# Nanobody substitutions against 7-cyano-7-deazaguanine synthase

The target is 7-cyano-7-deazaguanine synthase from Bacillales.

Target sequence: MNKRNYKVLVLLSGGLDSTCLVHYHLSQGNKVTALFFDYGQQSCEREFQSAKEISEYYDIQLSRQKLGFNIKNNDGEFYCRNALFVLAACSFLGESSSLISLGIHSGTPYYDSTAAFVTDTQMLLNGYFGGVIRIITPFLDYAKEQIIDYSVQEKIPVHLTYSCEIGGQKPCGLCKSCIDRRRLYEQSPGKD

Starting nanobody, numbered sequentially along the chain: QVQLVESGGGLVQAGGSLRLSCAASGFTFSDGAMAWFRRAPGKEREFVAAIGPRGRTTYYTDSVKGRFTISRDHAKNTVSLQMNSLRPEDTAVYYCARDEWGVGNIEEEDVDYWGQGTRVTVSA

Predicted complex (target, then binder):
Amino acid sequence: MNKRNYKVLVLLSGGLDSTCLVHYHLSQGNKVTALFFDYGQQSCEREFQSAKEISEYYDIQLSRQKLGFNIKNNDGEFYCRNALFVLAACSFLGESSSLISLGIHSGTPYYDSTAAFVTDTQMLLNGYFGGVIRIITPFLDYAKEQIIDYSVQEKIPVHLTYSCEIGGQKPCGLCKSCIDRRRLYEQSPGKD
Amino acid sequence: QVQLVESGGGLVQAGGSLRLSCAASGFTFSDGAMAWFRRAPGKEREFVAAIGPRGRTTYYTDSVKGRFTISRDHAKNTVSLQMNSLRPEDTAVYYCARDEWGVGNIEEEDVDYWGQGTRVTVSA
Repeated sequence: MNKRNYKVLVLLSGGLDSTCLVHYHLSQGNKVTALFFDYGQQSCEREFQSAKEISEYYDIQLSRQKLGFNIKNNDGEFYCRNALFVLAACSFLGESSSLISLGIHSGTPYYDSTAAFVTDTQMLLNGYFGGVIRIITPFLDYAKEQIIDYSVQEKIPVHLTYSCEIGGQKPCGLCKSCIDRRRLYEQSPGKD
Repeated sequence: QVQLVESGGGLVQAGGSLRLSCAASGFTFSDGAMAWFRRAPGKEREFVAAIGPRGRTTYYTDSVKGRFTISRDHAKNTVSLQMNSLRPEDTAVYYCARDEWGVGNIEEEDVDYWGQGTRVTVSA
């Protein structure tokens, strides 16, 4: 009878990983609110359209936050990305006891997708907030293929997600993200 | 700053109907989960109905299912409770409630903001 219902802020990008994260936390009985960052990415408006549709599907609150300075990025990649987003999320939350949930996983080469990053960043947050804001990374040990399998198994509304780097109404089919998505789902046992 | 203002209470005969409304203002987020609670004379406050942030899910306590309908209008930032087939035991002060983190069903302990309440009296 000692069930805990955490308050979880999900950084919802409109992509598959963050959508799986919303579903995961709801399946755990957690209270979920979503935050979308506009940092000047080319695909921002189409990403936000997907985030809105996902938030409607799951009936959760979604906030859009524009970062107020130019960030050098290449198709959404830039230095200190997850650190920036975590700190911006903390400023949004203030002193409320909350979890910040990141959809990082083992399939990327970046420091800010590692357990070390989570530990380092949590120590920084403890200095600011005394432990009331914590980072959680449910998919940290997952390969990308396991996230795809999770999405099929849990019947995630993948059709609402958007991963195209160009930002057109329809995915371009030609960018790295479109090609990777097609390849991954063609390999999934549950794909028709 | 933050306000929830109920309206629509009053006196009604058993079998009658009332529509309660709650106007929300001063919130950073217009889409928080919303609920109605009520407190009957001599009793503790109890849950009546809830509606999710996007309006897709609703939840009702058993004693009001089929008689009460919760709805929301995001453009007007209001939540409403249509109460039909009213009974004397529905007599209570009705409170609008908001849970910024809620996803449908709202526990009293999770409510972030309360309205002042509106009285509903159902005469036999």

All structures and binding outcomes here are computed predictions, not measurements.

## CDR3 and the target strand around Val32

Q: What happens when the nanobody's Val103, in CDR3, changes to Gly?

A: Predicted binding is improved. The starting design has no reliable placement on the target, whereas this mutant docks with a backbone-to-backbone hydrogen bond between Gly103 and target Val32. Glycine is flexible and lacks a side chain, which may let the loop approach the strand more closely than branched valine allows. Gly103 is carried forward.

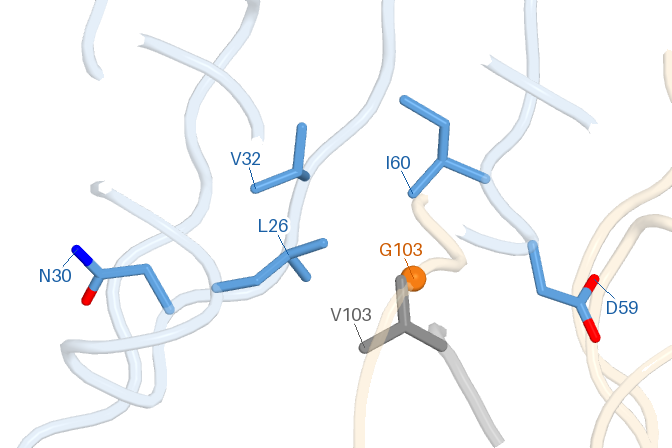
Val103 to Gly, with the old side chain in gray, the new residue in orange, and target residues including Leu26, Asn30 and Val32 in blue. Only one of the repeated predictions is pictured each time, with dashes for its possible hydrogen bonds; a bond that most other predictions lack is treated as absent in the text.

Q: Further along CDR3, what does Asp110 to Tyr do?

A: The mutant is a far poorer predicted binder, so Asp110 stays. The aspartate lies against target Lys31 and forms a salt bridge with it; with tyrosine, the complex cannot be modelled with confidence. A large, neutral ring is probably a poor substitute for a carboxylate beside a lysine.

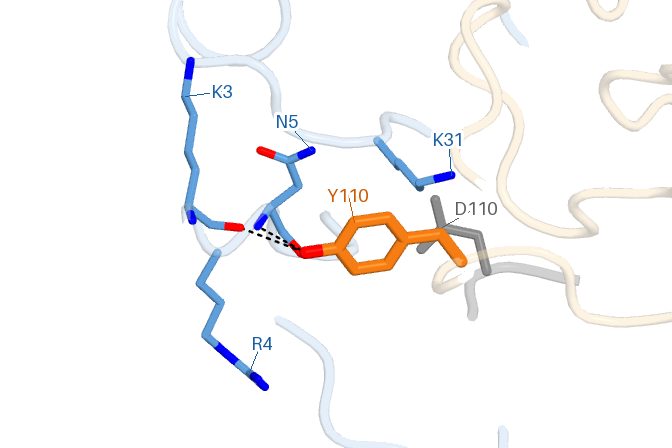
Asp110 to Tyr, with target Lys3, Arg4, Asn5 and Lys31.

## The loops near target Gln61 and Lys31

Q: How does Pro53 to Gly, in CDR2, compare with the best design so far?

A: It ranks lower, and Pro53 is kept. The proline rests on target Asp59, Ile60 and Gln61, and without it the docking becomes uncertain. Glycine removes both the ring's packing surface and its restraint on the backbone, and either loss could matter.

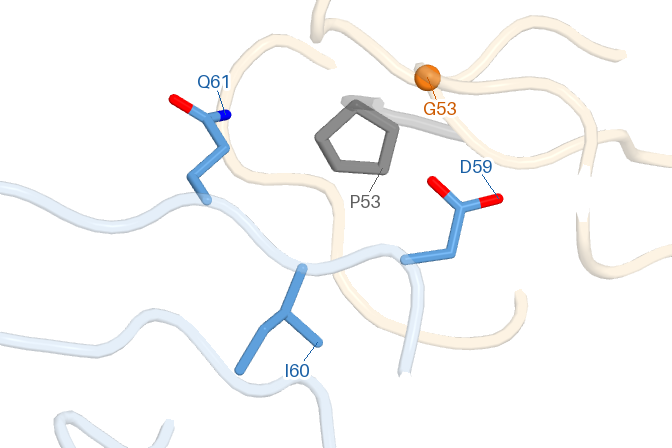
Pro53 to Gly, with target Asp59, Ile60 and Gln61.

Q: What follows from pairing Gly32 to Ser in CDR1 with Gly104 to Thr in CDR3?

A: Predicted binding is greatly reduced, and the pair is set aside. Beforehand, Gly32 only grazes target Gln61, and Gly104 brushes target Leu26 and Lys31. The mutant has no dependable binding position. Such faint contacts do not explain so large a drop, and neither substitution can be blamed individually.

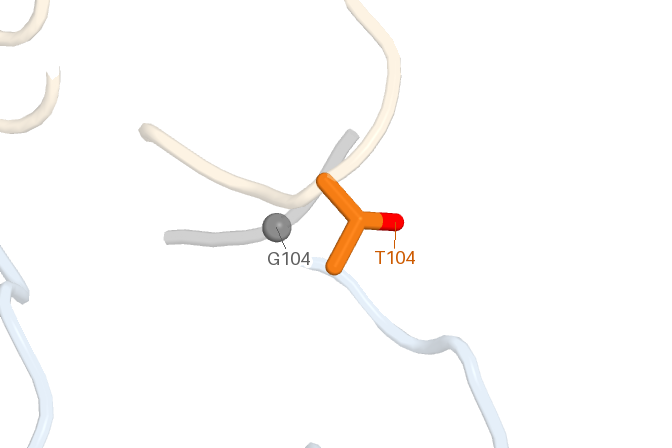
Gly104 to Thr, with no target residue near enough to be drawn.

## The centre of CDR3

Q: Suppose Trp101 to Phe comes together with Gly103 to Val. How does the nanobody fare?

A: Predicted affinity falls sharply, and neither change is kept. Trp101 packs against target Lys7, Val8, Leu9, Lys31, Val32, Thr33, Leu93 and Ser98, and hydrogen bonds to the backbone of that Lys31. Phenylalanine is smaller and has no ring NH to donate a hydrogen bond. However, the mutant also restores the valine of the starting design, which likewise lacks a settled placement, so the cost of losing tryptophan is not isolated.

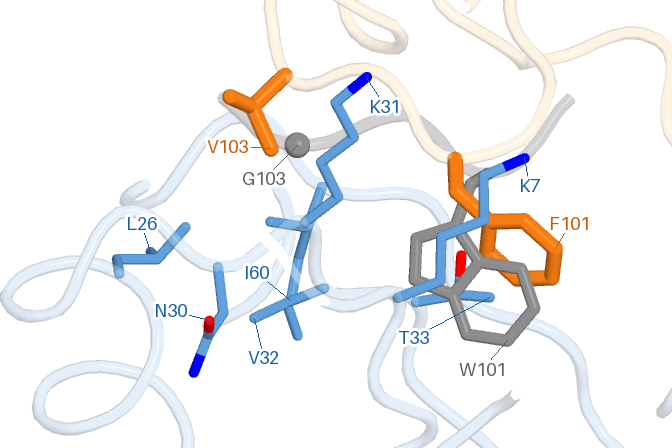
Trp101 to Phe and Gly103 to Val, with target residues including Lys7, Lys31, Val32 and Thr33.

Q: What about Asp99 to Glu with Glu100 to Lys, just before the nanobody's Trp101?

A: This mutant ranks higher and becomes the best design so far. Glu99 keeps the salt bridge that aspartate makes with target Lys31. Where Glu100 only skims target Thr33 and Gln61, Lys100 hydrogen bonds to Thr33 through its backbone. The nanobody's Asp110 also moves its packing and salt bridge from target Lys31 to Lys7. The gain may reflect a resettling of the loop, since the new lysine forms no salt bridge with the target.

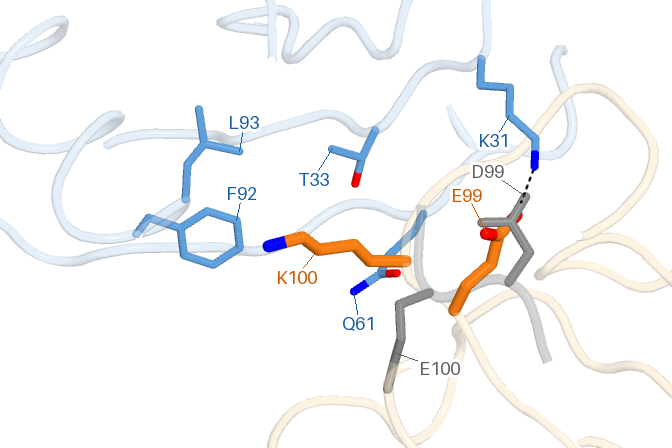
Asp99 to Glu and Glu100 to Lys, with target Lys31, Thr33, Gln61, Phe92 and Leu93.

## Charged contacts in CDR2 and CDR3

Q: What is the effect of Arg54 to Ile in CDR2 plus Ile106 to Arg in CDR3?

A: The pair is predicted to be severely damaging and is dropped. Ile54 still packs against target Glu56 and Asp59 and keeps a backbone hydrogen bond to Asp59, but it cannot make arginine's hydrogen bonds to target Ser55 and the Ile60 backbone. Residue 106 has only marginal contact with target Lys31 in either form.

The nanobody also shifts. Its Trp101 leaves target Lys7 and Val8 for Leu9, its Lys100 backbone bond moves from target Thr33 to Gln61, and its Ala33 settles against that glutamine. The lost polar bonds and the displaced tryptophan may both contribute.

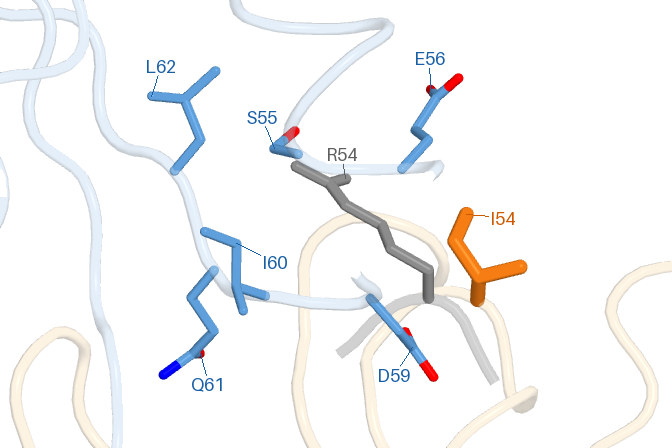
Arg54 to Ile, with target residues including Ser55, Glu56, Asp59 and Ile60.

Q: With the nanobody's Asp110 now paired to target Lys7, how does Asp110 to Tyr fare?

A: It again ranks far lower, and the aspartate remains. Tyrosine cannot replace the salt bridge to target Lys7, and no convincing complex emerges. The same result in two backgrounds suggests that a small acidic residue suits this lysine-bearing patch.

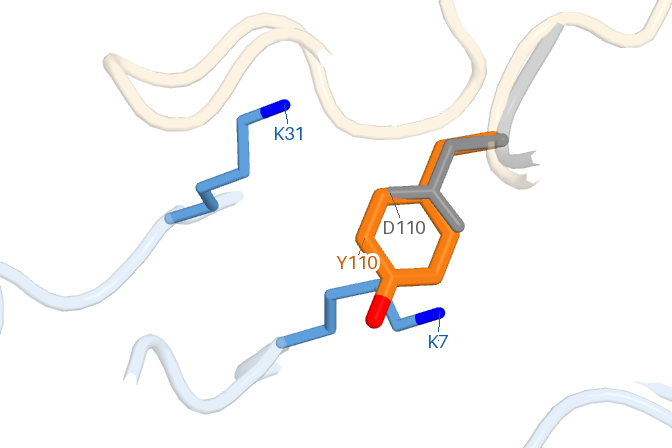
Asp110 to Tyr, laid onto the earlier design's pose, with target Lys7 and Lys31.

## The loop glycines and their neighbours

Q: What if the nanobody takes Gly32 to Ser, Lys100 to Glu and Gly104 to Thr together?

A: Predicted affinity falls steeply, and the best design so far stands. In that design, the Lys100 backbone bonds to target Thr33, while Gly32 and Gly104 lightly touch target Gln61 and Lys31, respectively. The mutant cannot be placed reliably. Ser32 and Thr104 have now appeared together in two poor mutants, though the contacts offer no clear reason.

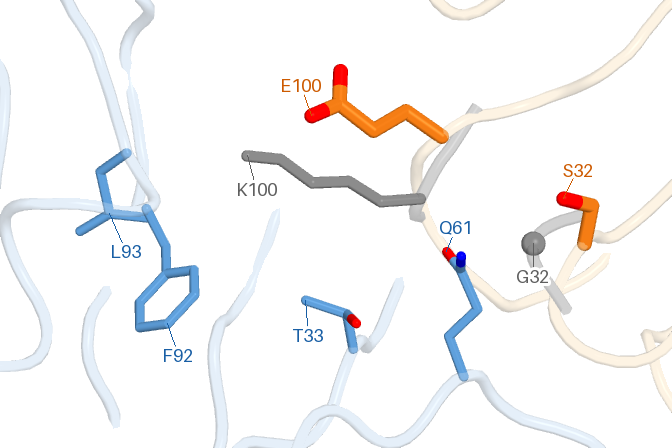
Lys100 to Glu and Gly32 to Ser, with target Thr33, Gln61, Phe92 and Leu93.

Q: How does CDR3 respond to Gly102 to His with Asp110 to Ser?

A: The result is a much poorer predicted binder, and it is not retained. Gly102 pairs backbone to backbone with target Val32, and Asp110 forms its salt bridge with target Lys7; after the substitutions, the docking is unresolved. Histidine may crowd the close approach to the strand, while serine removes the charge. Either could account for the loss.

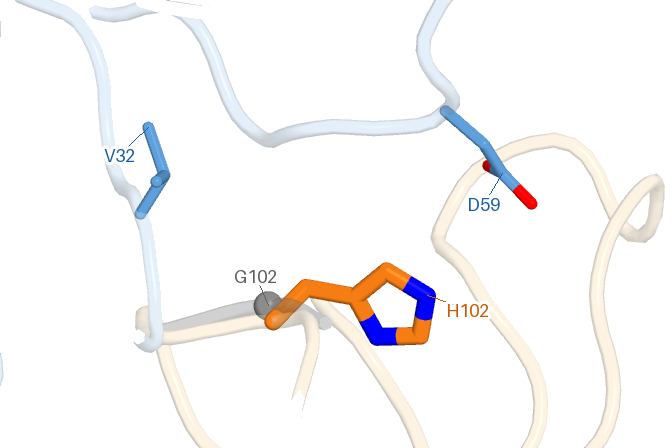
Gly102 to His, with target Val32 and Asp59.

Q: Within CDR1, what do Thr28 to His and Gly32 to Ala bring?

A: Predicted binding is strongly reduced, so both are discarded. Thr28 has no lasting contact with the target, and Gly32 scarcely reaches target Gln61, yet the mutant finds no clear binding position. The contacts leave this result unexplained.

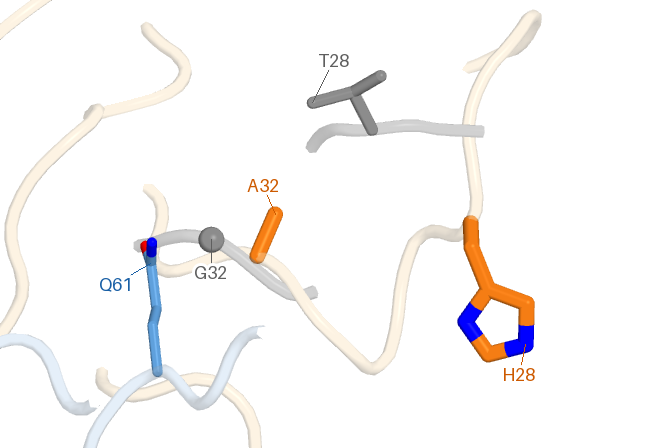
Gly32 to Ala and Thr28 to His, with target Gln61.

Q: And Gly52 to Glu in CDR2, combined with Gly102 to Gln in CDR3?

A: This mutant ranks far lower, and both glycines stay. Its placement is uncertain, so any explanation rests on the old contacts. Gly52 just touches target Asp59, where a glutamate could meet charge repulsion. Glutamine at 102, like histidine, might obstruct the backbone bond to target Val32. The two effects cannot be separated.

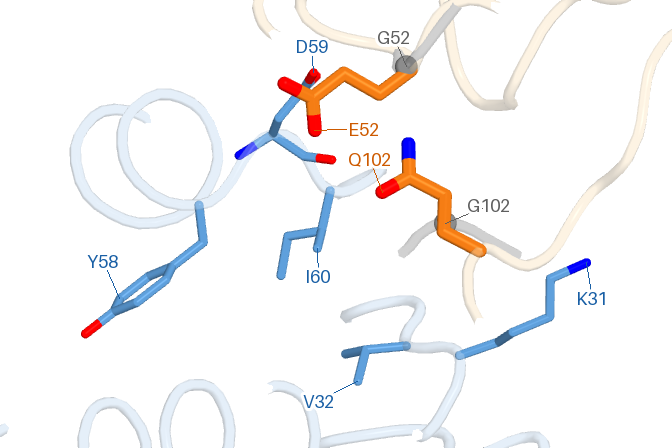
Gly102 to Gln and Gly52 to Glu, laid onto the earlier design's pose, with target residues including Lys31, Val32 and Asp59.

## Around target Thr33, Lys31 and Glu56

Q: What does Lys100 to Glu in CDR3 do on its own?

A: Predicted binding is essentially unchanged, and the best design so far keeps Lys100. Glu100 loses the backbone bond to target Thr33 and makes no steady contact, but its neighbours adjust. Gly102 trades its bond to target Val32 for one to Thr33. Target Lys7 gains a salt bridge from Glu99 and a backbone hydrogen bond from Trp101. Meanwhile, Trp101 stops packing against target Lys31, and Asp110 against target Lys7. These exchanges appear to balance, suggesting that a positive charge at 100 is not essential.

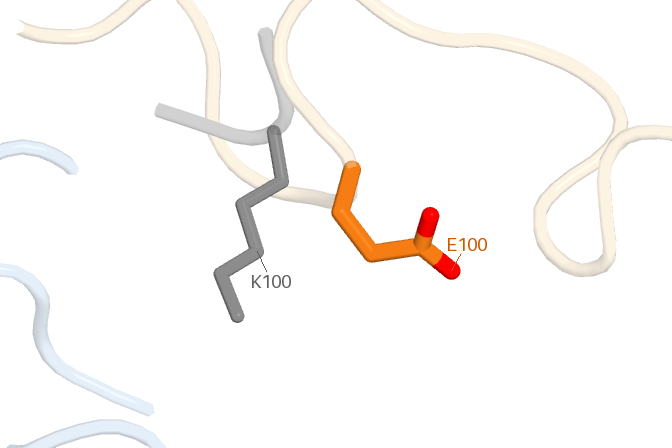
Lys100 to Glu, with the old binder laid onto the new pose and no target residue close enough to be drawn.

Q: What happens when Lys100 to Glu is joined by Gly32 to Ser and Glu99 to Thr?

A: Predicted affinity rises, and all three are carried forward. Ser32, like glycine, only grazes target Gln61. Thr99 gives up the salt bridge to target Lys31 and brushes Gln61, while the nanobody's Asp110 gains a bridge to that lysine. Glu100 keeps the backbone bond to target Thr33 and also packs against it.

Elsewhere, the nanobody's Arg54 exchanges its hydrogen bond to target Ser55 for a salt bridge to Glu56, and its Asn105 loses a backbone bond to target Lys31. Since Glu100 alone is neutral, the gain seems to need Thr99, Ser32 or both, perhaps through the rearranged charge pairs.

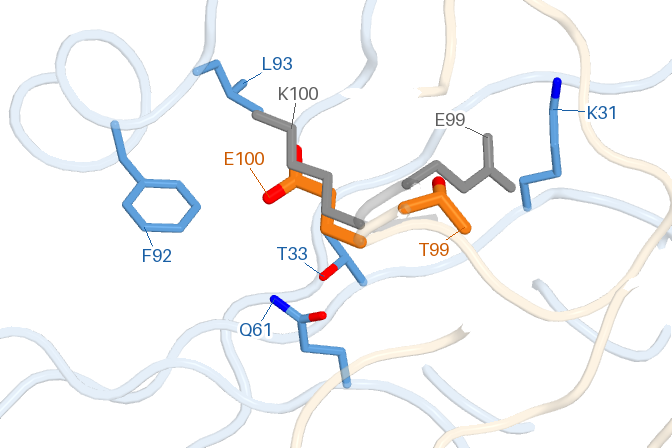
Lys100 to Glu and Glu99 to Thr, with target Lys31, Thr33, Gln61, Phe92 and Leu93.

Q: How do Arg54 to His in CDR2 and Gly104 to Thr in CDR3 fare in this background?

A: The pair is predicted to be advantageous, and both are kept. His54 loses the salt bridge to target Glu56, but preserves the packing against Glu56 and Asp59 and the backbone bond to Asp59. Thr104 lies against target Lys31, where Gly104 has no steady contact. That added packing may help, but Thr104 also appears in two much poorer mutants, so any benefit probably depends on its surroundings, and His54 may share the credit.

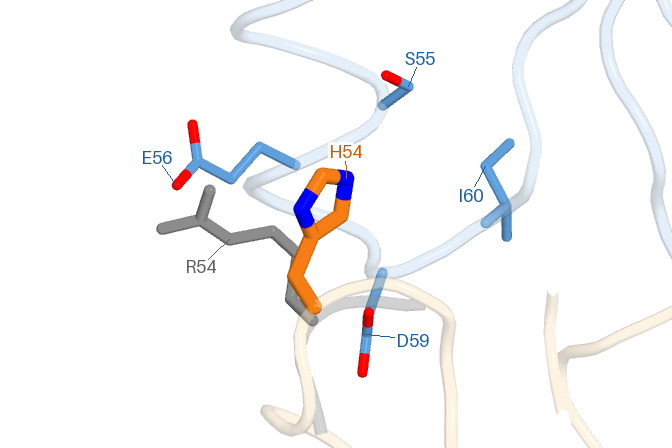
Arg54 to His, with target Ser55, Glu56, Asp59 and Ile60.

## The whole interface

This last mutant is the best overall, a far better predicted binder than the start, with a confidently modelled interface. It carries Gly32 to Ser, Arg54 to His, Asp99 to Thr, Val103 to Gly and Gly104 to Thr.

Final sequence: QVQLVESGGGLVQAGGSLRLSCAASGFTFSDSAMAWFRRAPGKEREFVAAIGPHGRTTYYTDSVKGRFTISRDHAKNTVSLQMNSLRPEDTAVYYCARTEWGGTNIEEEDVDYWGQGTRVTVSA

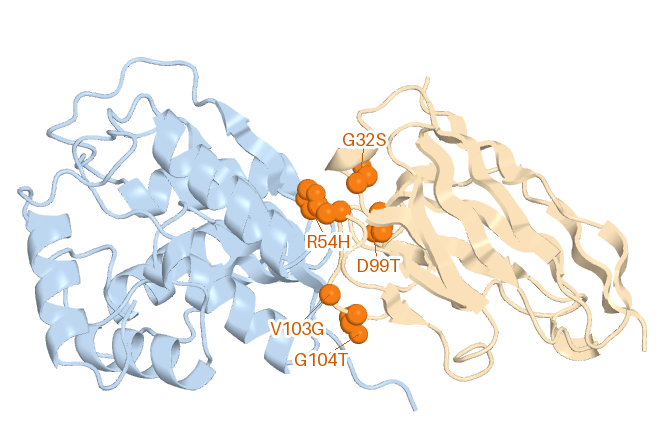
The final complex, with the target in pale blue, the nanobody in pale orange, and side chains that differ from the start as orange spheres.

The predictions favor a CDR3 that lies close along the target strand from Lys31 to Thr33. The nanobody's Trp101 supplies a broad aromatic surface, and the backbones of Glu100 and Gly102 hydrogen bond to the strand. Glycine is preferred to valine at 103, and probably suits 102 too, although larger residues there are tested only alongside other changes. Acidic side chains meet the target's lysines: Asp110 pairs with Lys7 and Lys31, and Glu107 with Lys31, against which Thr104 also packs.

In CDR2, the predictions favor a rigid Pro53 against target Asp59 to Gln61. The nanobody's polar His54, Arg56 and Thr57 pack and hydrogen bond around target Glu56 and Asp59.

The clearest things to avoid in the nanobody are Tyr110, Gly53 and Val103, with weaker evidence against Phe101, Glu52 and Ile54. Positions 32, 99, 100 and 104 are best judged in combination: the two much poorer mutants carrying Ser32 and Thr104 differ from the highest-ranked design only at 54 and 99, where the predictions favor histidine and threonine together.